# Designing a minibinder against an Aureispira pentapeptide repeat protein

The target was a pentapeptide repeat-containing protein from Aureispira, possibly a single domain of it: MSSKITEDKKFEKIDYSEASIKNQKFENCEFSYCNFNSCDISGITFVDCTFDNCDFSMSRNKDTALKAVRFIDCKLVGFNFNDCNDFLFSVDFENCNLSYSSFFELKLPKTQFKNCNLEKVDFASADISSSVFDNCDLKNAIFDFTNMEKANFQNAVNYIINPESNRINKAVFAKEGLVGLLGKYDIVVA

The starting binder was a 65-residue miniprotein: MKEEKKYTFEELLEMASELTDAMSEVLREEGYPTGGFDKEKYKKLRKEQFEAVRAIMKGNYIKDN

Computed backbone of the complex, before any changes:
């Protein structure tokens, strides 16, 4: 069953909301101001694609492939990246709302998160080693059984990370953020 | 298919927050024999949270004023 392949196209202001899109592969495509809210994108492959000002909130994405995909100014509220096909999974995010999204059990080393809302994001059992969280809000994000070796949290805020249940070797934290490693002890910081 | 409105906006927010806490508790349960936690319970809680957040995003809630 061959996928339809679309290459080198630019899509603007298309409303896919609540649609079901089947058996397509997009390579080196750009989507701008496209609405994928609650869209079923299951089984679609995106390779070398950029999404700019798109809304993927609450999309359904079983076996969706994301290979070298960039999200810029996107809404991805509640997006379950862990439902994606994990073969060659590679994403980067800038200015995105990823609140309530999930990377549960996913491998995403060396991933860039820039200026993102990551409130209540699920990183449990994920590999985010060497990833960068630049100007990101991690309030109530879940970190347990997470490999964050060499991950850079220097410019991230509001994280609570238990060192006893996570791999934090060589991770970078700002001095002001070190209290986030002590959250289980419920201390008062002055 | 339109869902019946059962909860206020505030109730849905509280449900989503409580489900985050419940998911975290599953991850910390000791003695579970495989993987260190109950993955099926975790996935069920995640699905329930997804539906609560979806209701909020679609405005599917009782207005409490």
């Amino acid at each position: 069953m061959s996928s339809k392949i679309t290459e080198d196209k630019k899509f603007e202001k298309i409303d896919y909301s609540e649609a079901s899109i089947k058996n397509q592969k997009f390579e080196n495509c750009e989507f701008s101001y496209c609405n994928f809210n609650s869209c079923d994108i299951s089984g679609i492959t995106f390779v070398d694609c950029t999404f700019d000002n798109c809304d993927f909130s609450m999309s359904r994405n079983k076996d969706t492939a994301l290979k070298a995909v960039r999200f810029i100014d996107c809404k991805l509220v509640g997006f379950n990246f862990n439902d994606c096909n994990d073969f060659l999974f590679s994403v980067d995010f800038e200015n995105c709302n990823l609140s309530y999204s999930s990377f549960f059990e996913l491998k995403l080393p060396k991933t860039q998160f820039k200026n993102c809302n990551l409130e209540k994001v699920d990183f449990a059992s994920a590999d985010i080693s060497s990833s960068v969280f630049d100007n990101c809000d991690l309030k109530n994000a879940i970190f347990d059984f997470t490999n964050m070796e060499k991950a850079n949290f220097q410019n991230a805020v509001n994280y609570i990370i238990n060192p006893e249940s996570n791999r934090i070797n060589k991770a970078v934290f700002a001095k002001e953020g070190l209290v986030g490693l002590l959250g289980k002890y419920d201390i008062v910081v002055a | 298919m339109k869902e019946e409105k059962k909860y206020t906006f505030e109730e849905l927010l509280e449900m989503a927050s409580e489900l985050t806490d419940a998911m975290s508790e599953v991850l910390r349960e000791e003695g579970y024999p495989t993987g260190g936690f109950d993955k099926e319970k975790y996935k069920k809680l995640r699905k329930e949270q997804f539906e609560a957040v979806r209701a909020i995003m679609k405005g599917n809630y009782i207005k409490d004023n």

The site lay in the target's loops, where exposed hydrophobic residues (M58, V77, Y100, F104, I142, F145) sat among charged ones (K75, E105, K120, D122, D144). All structures and binding effects described here were predicted by computer, and none was measured in the lab.

Each design was made from the template, meaning the best binder so far, and compared with it. The starting binder, which had no reliably predicted pose, was the first template. Replacements always refer to the binder.

## The binder's connecting loop and second helix

The first design combined F to L at position 37, in the loop, with F to V at position 50, in helix 2. Predicted affinity was essentially unchanged, and the template stayed. Both replacements traded aromatic rings for smaller aliphatic groups, but neither binder docked convincingly enough to compare contacts.

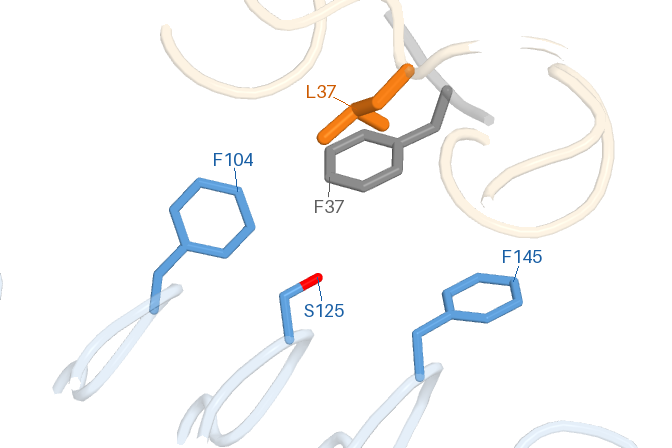
F to L at position 37 near target F104, S125 and F145, with the old side chain gray, the new one orange and target residues blue. Dashes in these pictures mark polar contacts in a single prediction; the discussion ignores those that don't recur across predictions.

R to S at position 46, in helix 2, was predicted to be deleterious. It removed a long, charged hydrogen-bond donor, though the pose remained too uncertain to identify a lost partner.

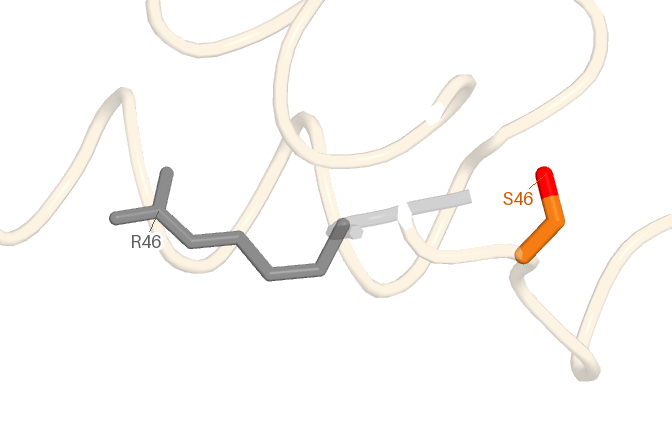
R to S at position 46, with the old binder laid onto the new pose and no target residue close enough to draw.

A design with F to I at position 37 and Y to D at position 42, in helix 2, scored below the template. Two aromatic rings went at once and the binder still lacked a dependable pose, so neither replacement could be singled out.

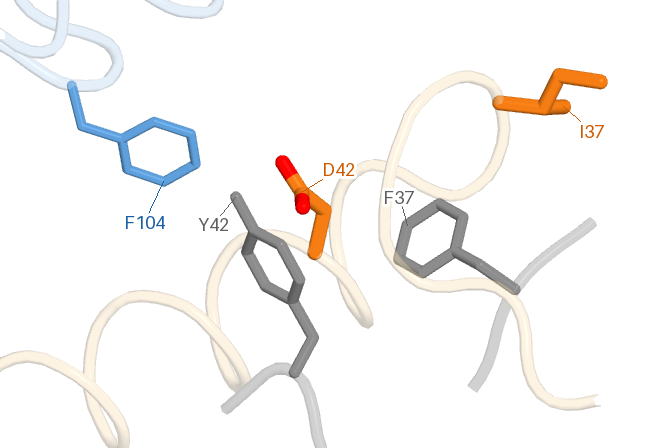
Y to D at position 42 and F to I at position 37, with target F104 and the old binder laid onto the new pose.

With T to E at position 34, in the loop, predicted affinity increased greatly, and this became the template. The binder now had a defined pose, yet E34 made no consistent contact with the target. The glutamate may have acted indirectly, perhaps through the loop's conformation; the contacts did not explain the gain.

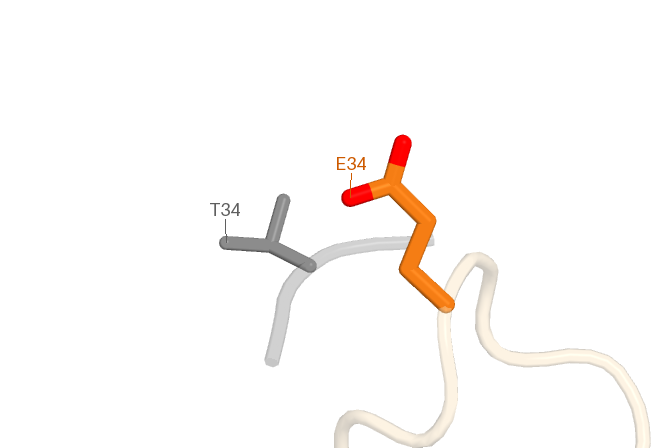
T to E at position 34, with the old binder laid onto the new pose and no target residue close enough to draw.

M to G at position 57, in helix 2, scored far below the new template. The methionine had rested against target M58 and V77, and with glycine the pose became unreliable. Glycine has no side chain to cover that hydrophobic patch and also destabilizes helices, so either effect could have contributed.

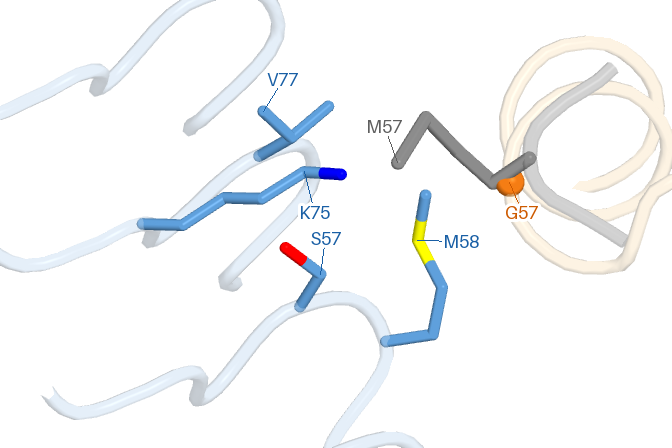
M to G at position 57, beside target M58, K75 and V77.

## The first helix and its neighbors

Predicted affinity decreased with L to F at position 27, in helix 1. The leucine had fitted against target A124, D144 and F145, whereas phenylalanine kept only the first two. Binder Y42 gained contact with target A124, but binder R46 lost its hydrogen bonds to target N80 and the backbone of G78 and Y100. The bulkier ring probably shifted the binder, at a cost to the other helix.

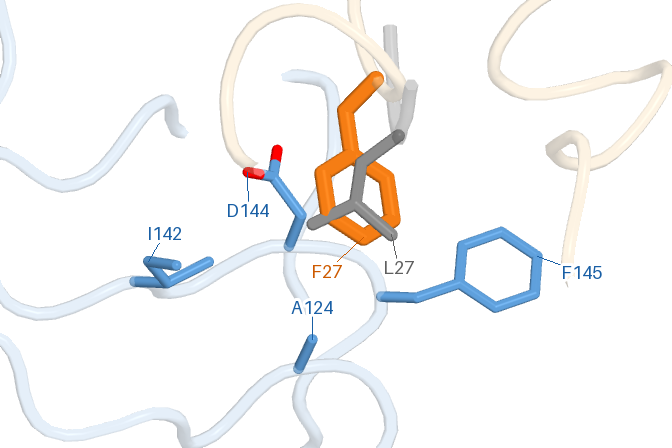
L to F at position 27, beside target A124, D144 and F145.

Pairing S to A at position 17, also in helix 1, with L to F at position 27 was predicted to be strongly deleterious. In the template, the serine had only grazed target Y100 and K120, and this design had no trustworthy pose. Losing the hydroxyl may have compounded the phenylalanine's poor fit, although alanine was never tried alone.

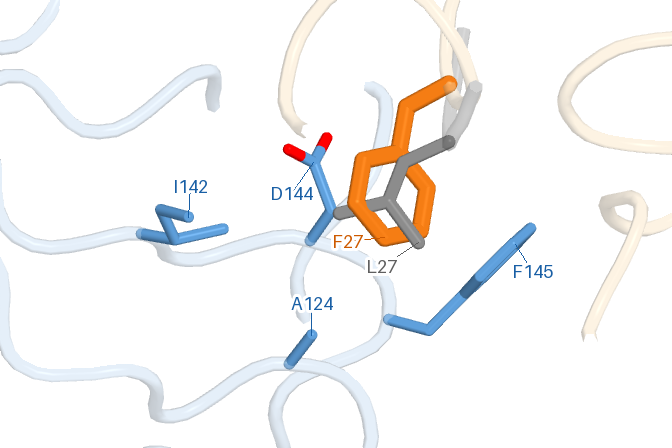
L to F at position 27 in the paired design, with target A124, D144 and F145.

M to P at position 23, together with F to V at position 50, scored far below the template. Binder M23 had lain against target I142 and binder F50 against target M58, and the defined pose disappeared. Proline tends to break helices and valine has less reach than phenylalanine, but their effects could not be separated.

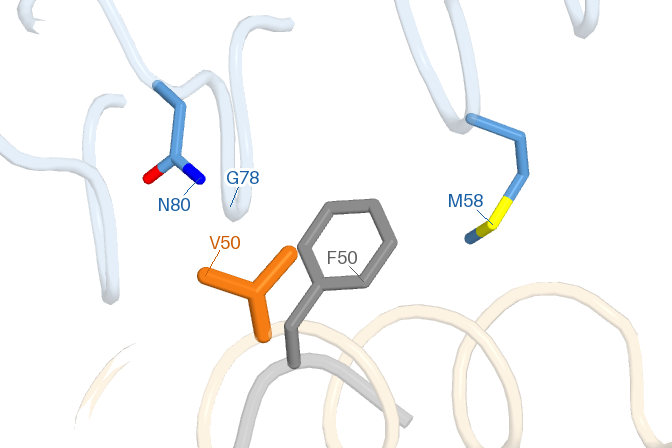
F to V at position 50, near target M58, G78 and N80.

## Around target F104 and E105

Y to H at position 42 brought a large decrease in predicted affinity. The tyrosine had packed against target F104 and D122 while hydrogen bonding to D122. With histidine, the binder no longer docked reliably, presumably because the shorter, more polar side chain could not do both jobs.

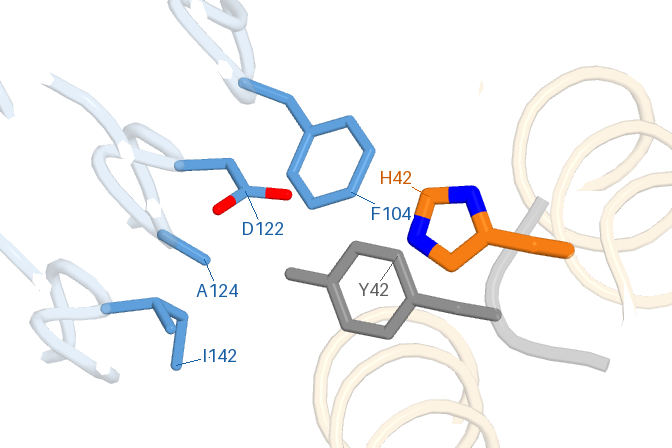
Y to H at position 42, beside target F104 and D122.

F to H at position 37 was predicted to be highly deleterious. The phenylalanine had nestled against target F104 and F145, and histidine left the pose uncertain. A polar ring was probably a poor partner for those two nonpolar ones. The earlier leucine and isoleucine designs said little about this, since their template had no defined pose to lose.

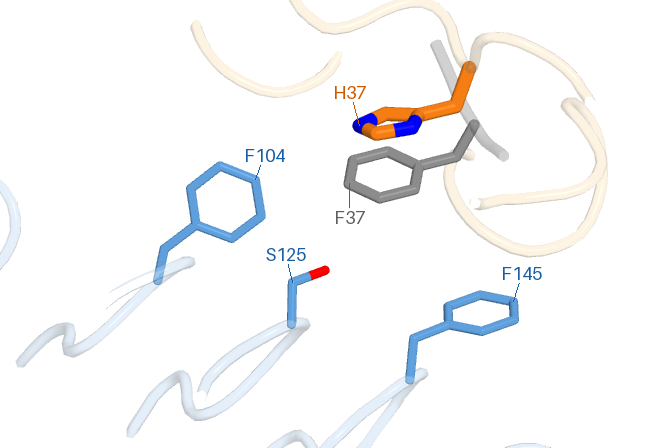
F to H at position 37, beside target F104 and F145.

Predicted affinity decreased sharply when K to A at position 39, in helix 2, was combined with F to Q at position 50. The lysine had formed a salt bridge with target E105, and the phenylalanine had covered target M58. No dependable pose remained, which could have reflected the missing charge, the lost hydrophobic surface or both.

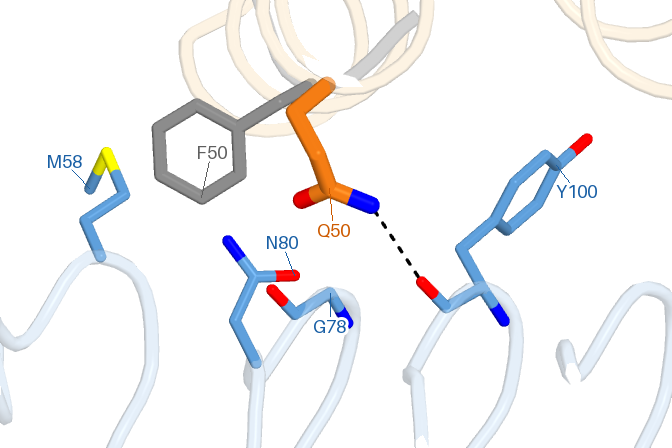
F to Q at position 50, near target M58, G78 and Y100.

## Around target M58

F to W at position 50 scored above the template and was carried forward. Tryptophan kept the contact with target M58, reached target R60 and added a hydrogen bond to the backbone of target G78. The indole likely suited this spot because it offered both a broad nonpolar face and an NH donor, which phenylalanine lacks.

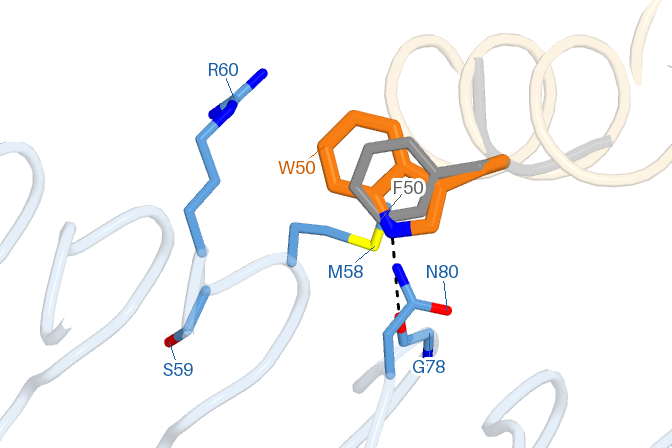
F to W at position 50, with target M58, R60 and G78.

M to E at position 57 and K to Q at position 58, both in helix 2, were together predicted to be beneficial, and both entered the template. Glutamate retained the methionine's packing against target M58 and V77 and added a salt bridge to target K75. Glutamine gave up the lysine's salt bridge to target E18 and only brushed target S38. The new charge pair was a plausible source of the gain, but neither replacement was tried alone.

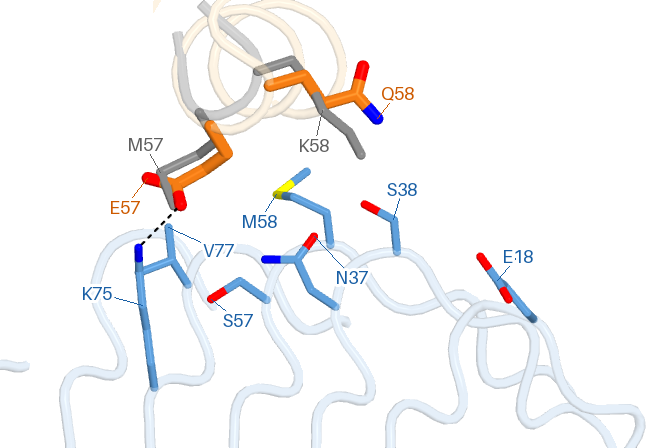
M to E at position 57 and K to Q at position 58, with target E18, S38, M58, K75 and V77.

## Along the two helices

F to R at position 9, in helix 1, was predicted to be neutral, so the template stayed. Neither side chain touched the target consistently, which probably explained why such a different chemistry was tolerated.

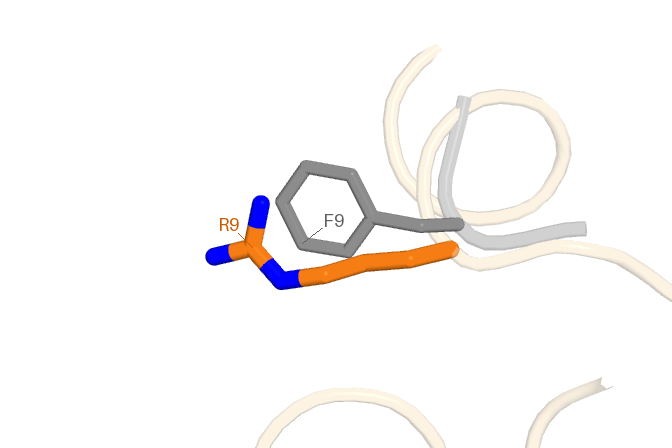
F to R at position 9, with no target residue close enough to draw.

The design with L to I at position 27 and V to I at position 53, in helix 2, scored far below the template. Binder I27 still met target D144 and F145 but lost A124, while binder I53 kept the valine's contacts with target M58 and Y100. Elsewhere, binder T20 gained contact with target K120, and binder R28 formed a salt bridge with target D144. Altered side-chain shapes may have spoiled the fit, but the contacts did not account for so large a drop.

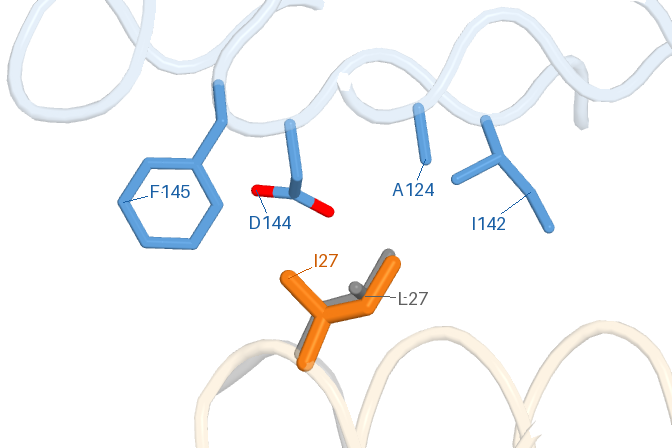
L to I at position 27, beside target A124, D144 and F145.

T to Q at position 20, in helix 1, left predicted affinity about level and was not kept. The threonine had touched target I142. Glutamine retained that contact, packed against target K120 and hydrogen bonded to the backbone of target K120 and N140. The cost of desolvating and ordering a flexible amide may have canceled the benefit.

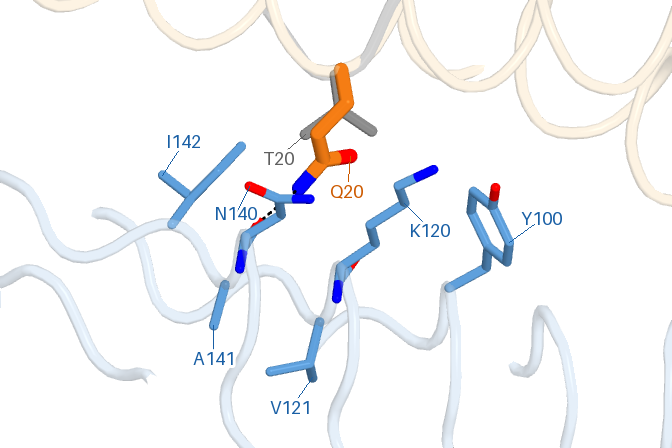
T to Q at position 20, with target K120, N140 and I142.

Predicted affinity decreased with E to A at position 57. Alanine lost the salt bridge to target K75 and the packing against target V77, keeping only a faint contact with target M58. Since alanine favors helices, this suggested that the side chain's reach mattered, consistent with the earlier glycine result.

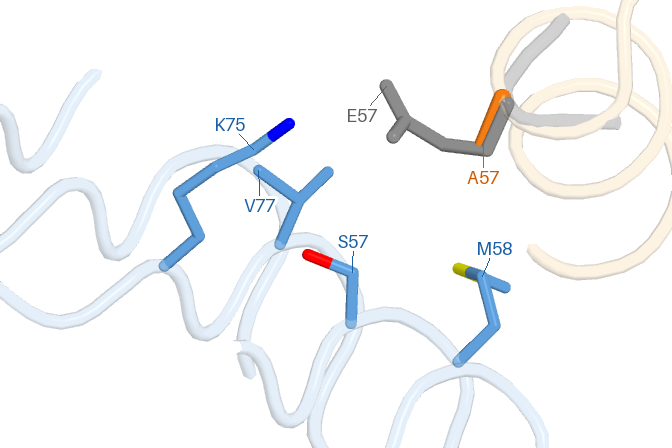
E to A at position 57, beside target M58, K75 and V77.

## The overall best binder

The best design carried T to E at position 34, F to W at position 50, M to E at position 57 and K to Q at position 58. It scored far above the starting binder and had a confidently predicted interface.

Its sequence was: MKEEKKYTFEELLEMASELTDAMSEVLREEGYPEGGFDKEKYKKLRKEQWEAVRAIEQGNYIKDN

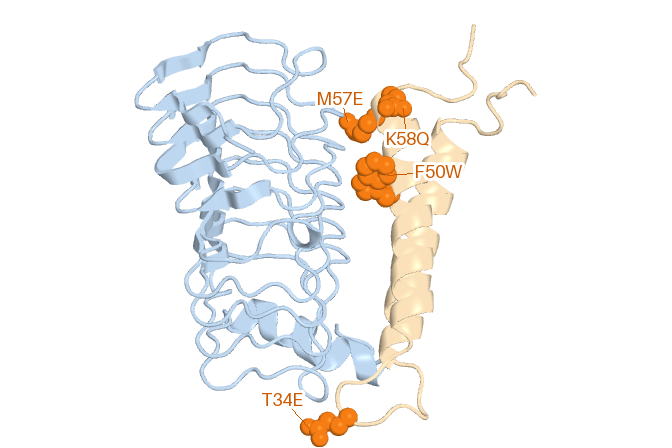
The whole final complex, with the target pale blue, the binder pale orange and side chains that differ from the start as orange spheres.

## What the target wanted from a binder

The predictions favored hydrophobic packing supported by well-placed polar groups. Around target F104 and F145, that meant a nonpolar ring at binder position 37, leucine at 27, and tyrosine at 42 to reach target D122. Around target M58, it meant tryptophan at binder position 50 and a long side chain at 57, where glutamate also paired with target K75. Binder R46 bridged target G78, N80 and Y100 with hydrogen bonds, and glutamate was favored at 34 despite making no steady contact.

Binder M23 on target I142, binder V53 on target M58 and Y100, and binder K39 paired with target E105 also carried the modelled interface, though none was changed alone. Binder positions 9 and 20 tolerated the replacements tried.

The predictions argued against histidine at binder position 37 or 42, phenylalanine at 27, serine at 46, and glycine or alanine at 57. They also cautioned against simply adding contacts, since extra hydrogen bonds at position 20 brought no clear gain in predicted affinity.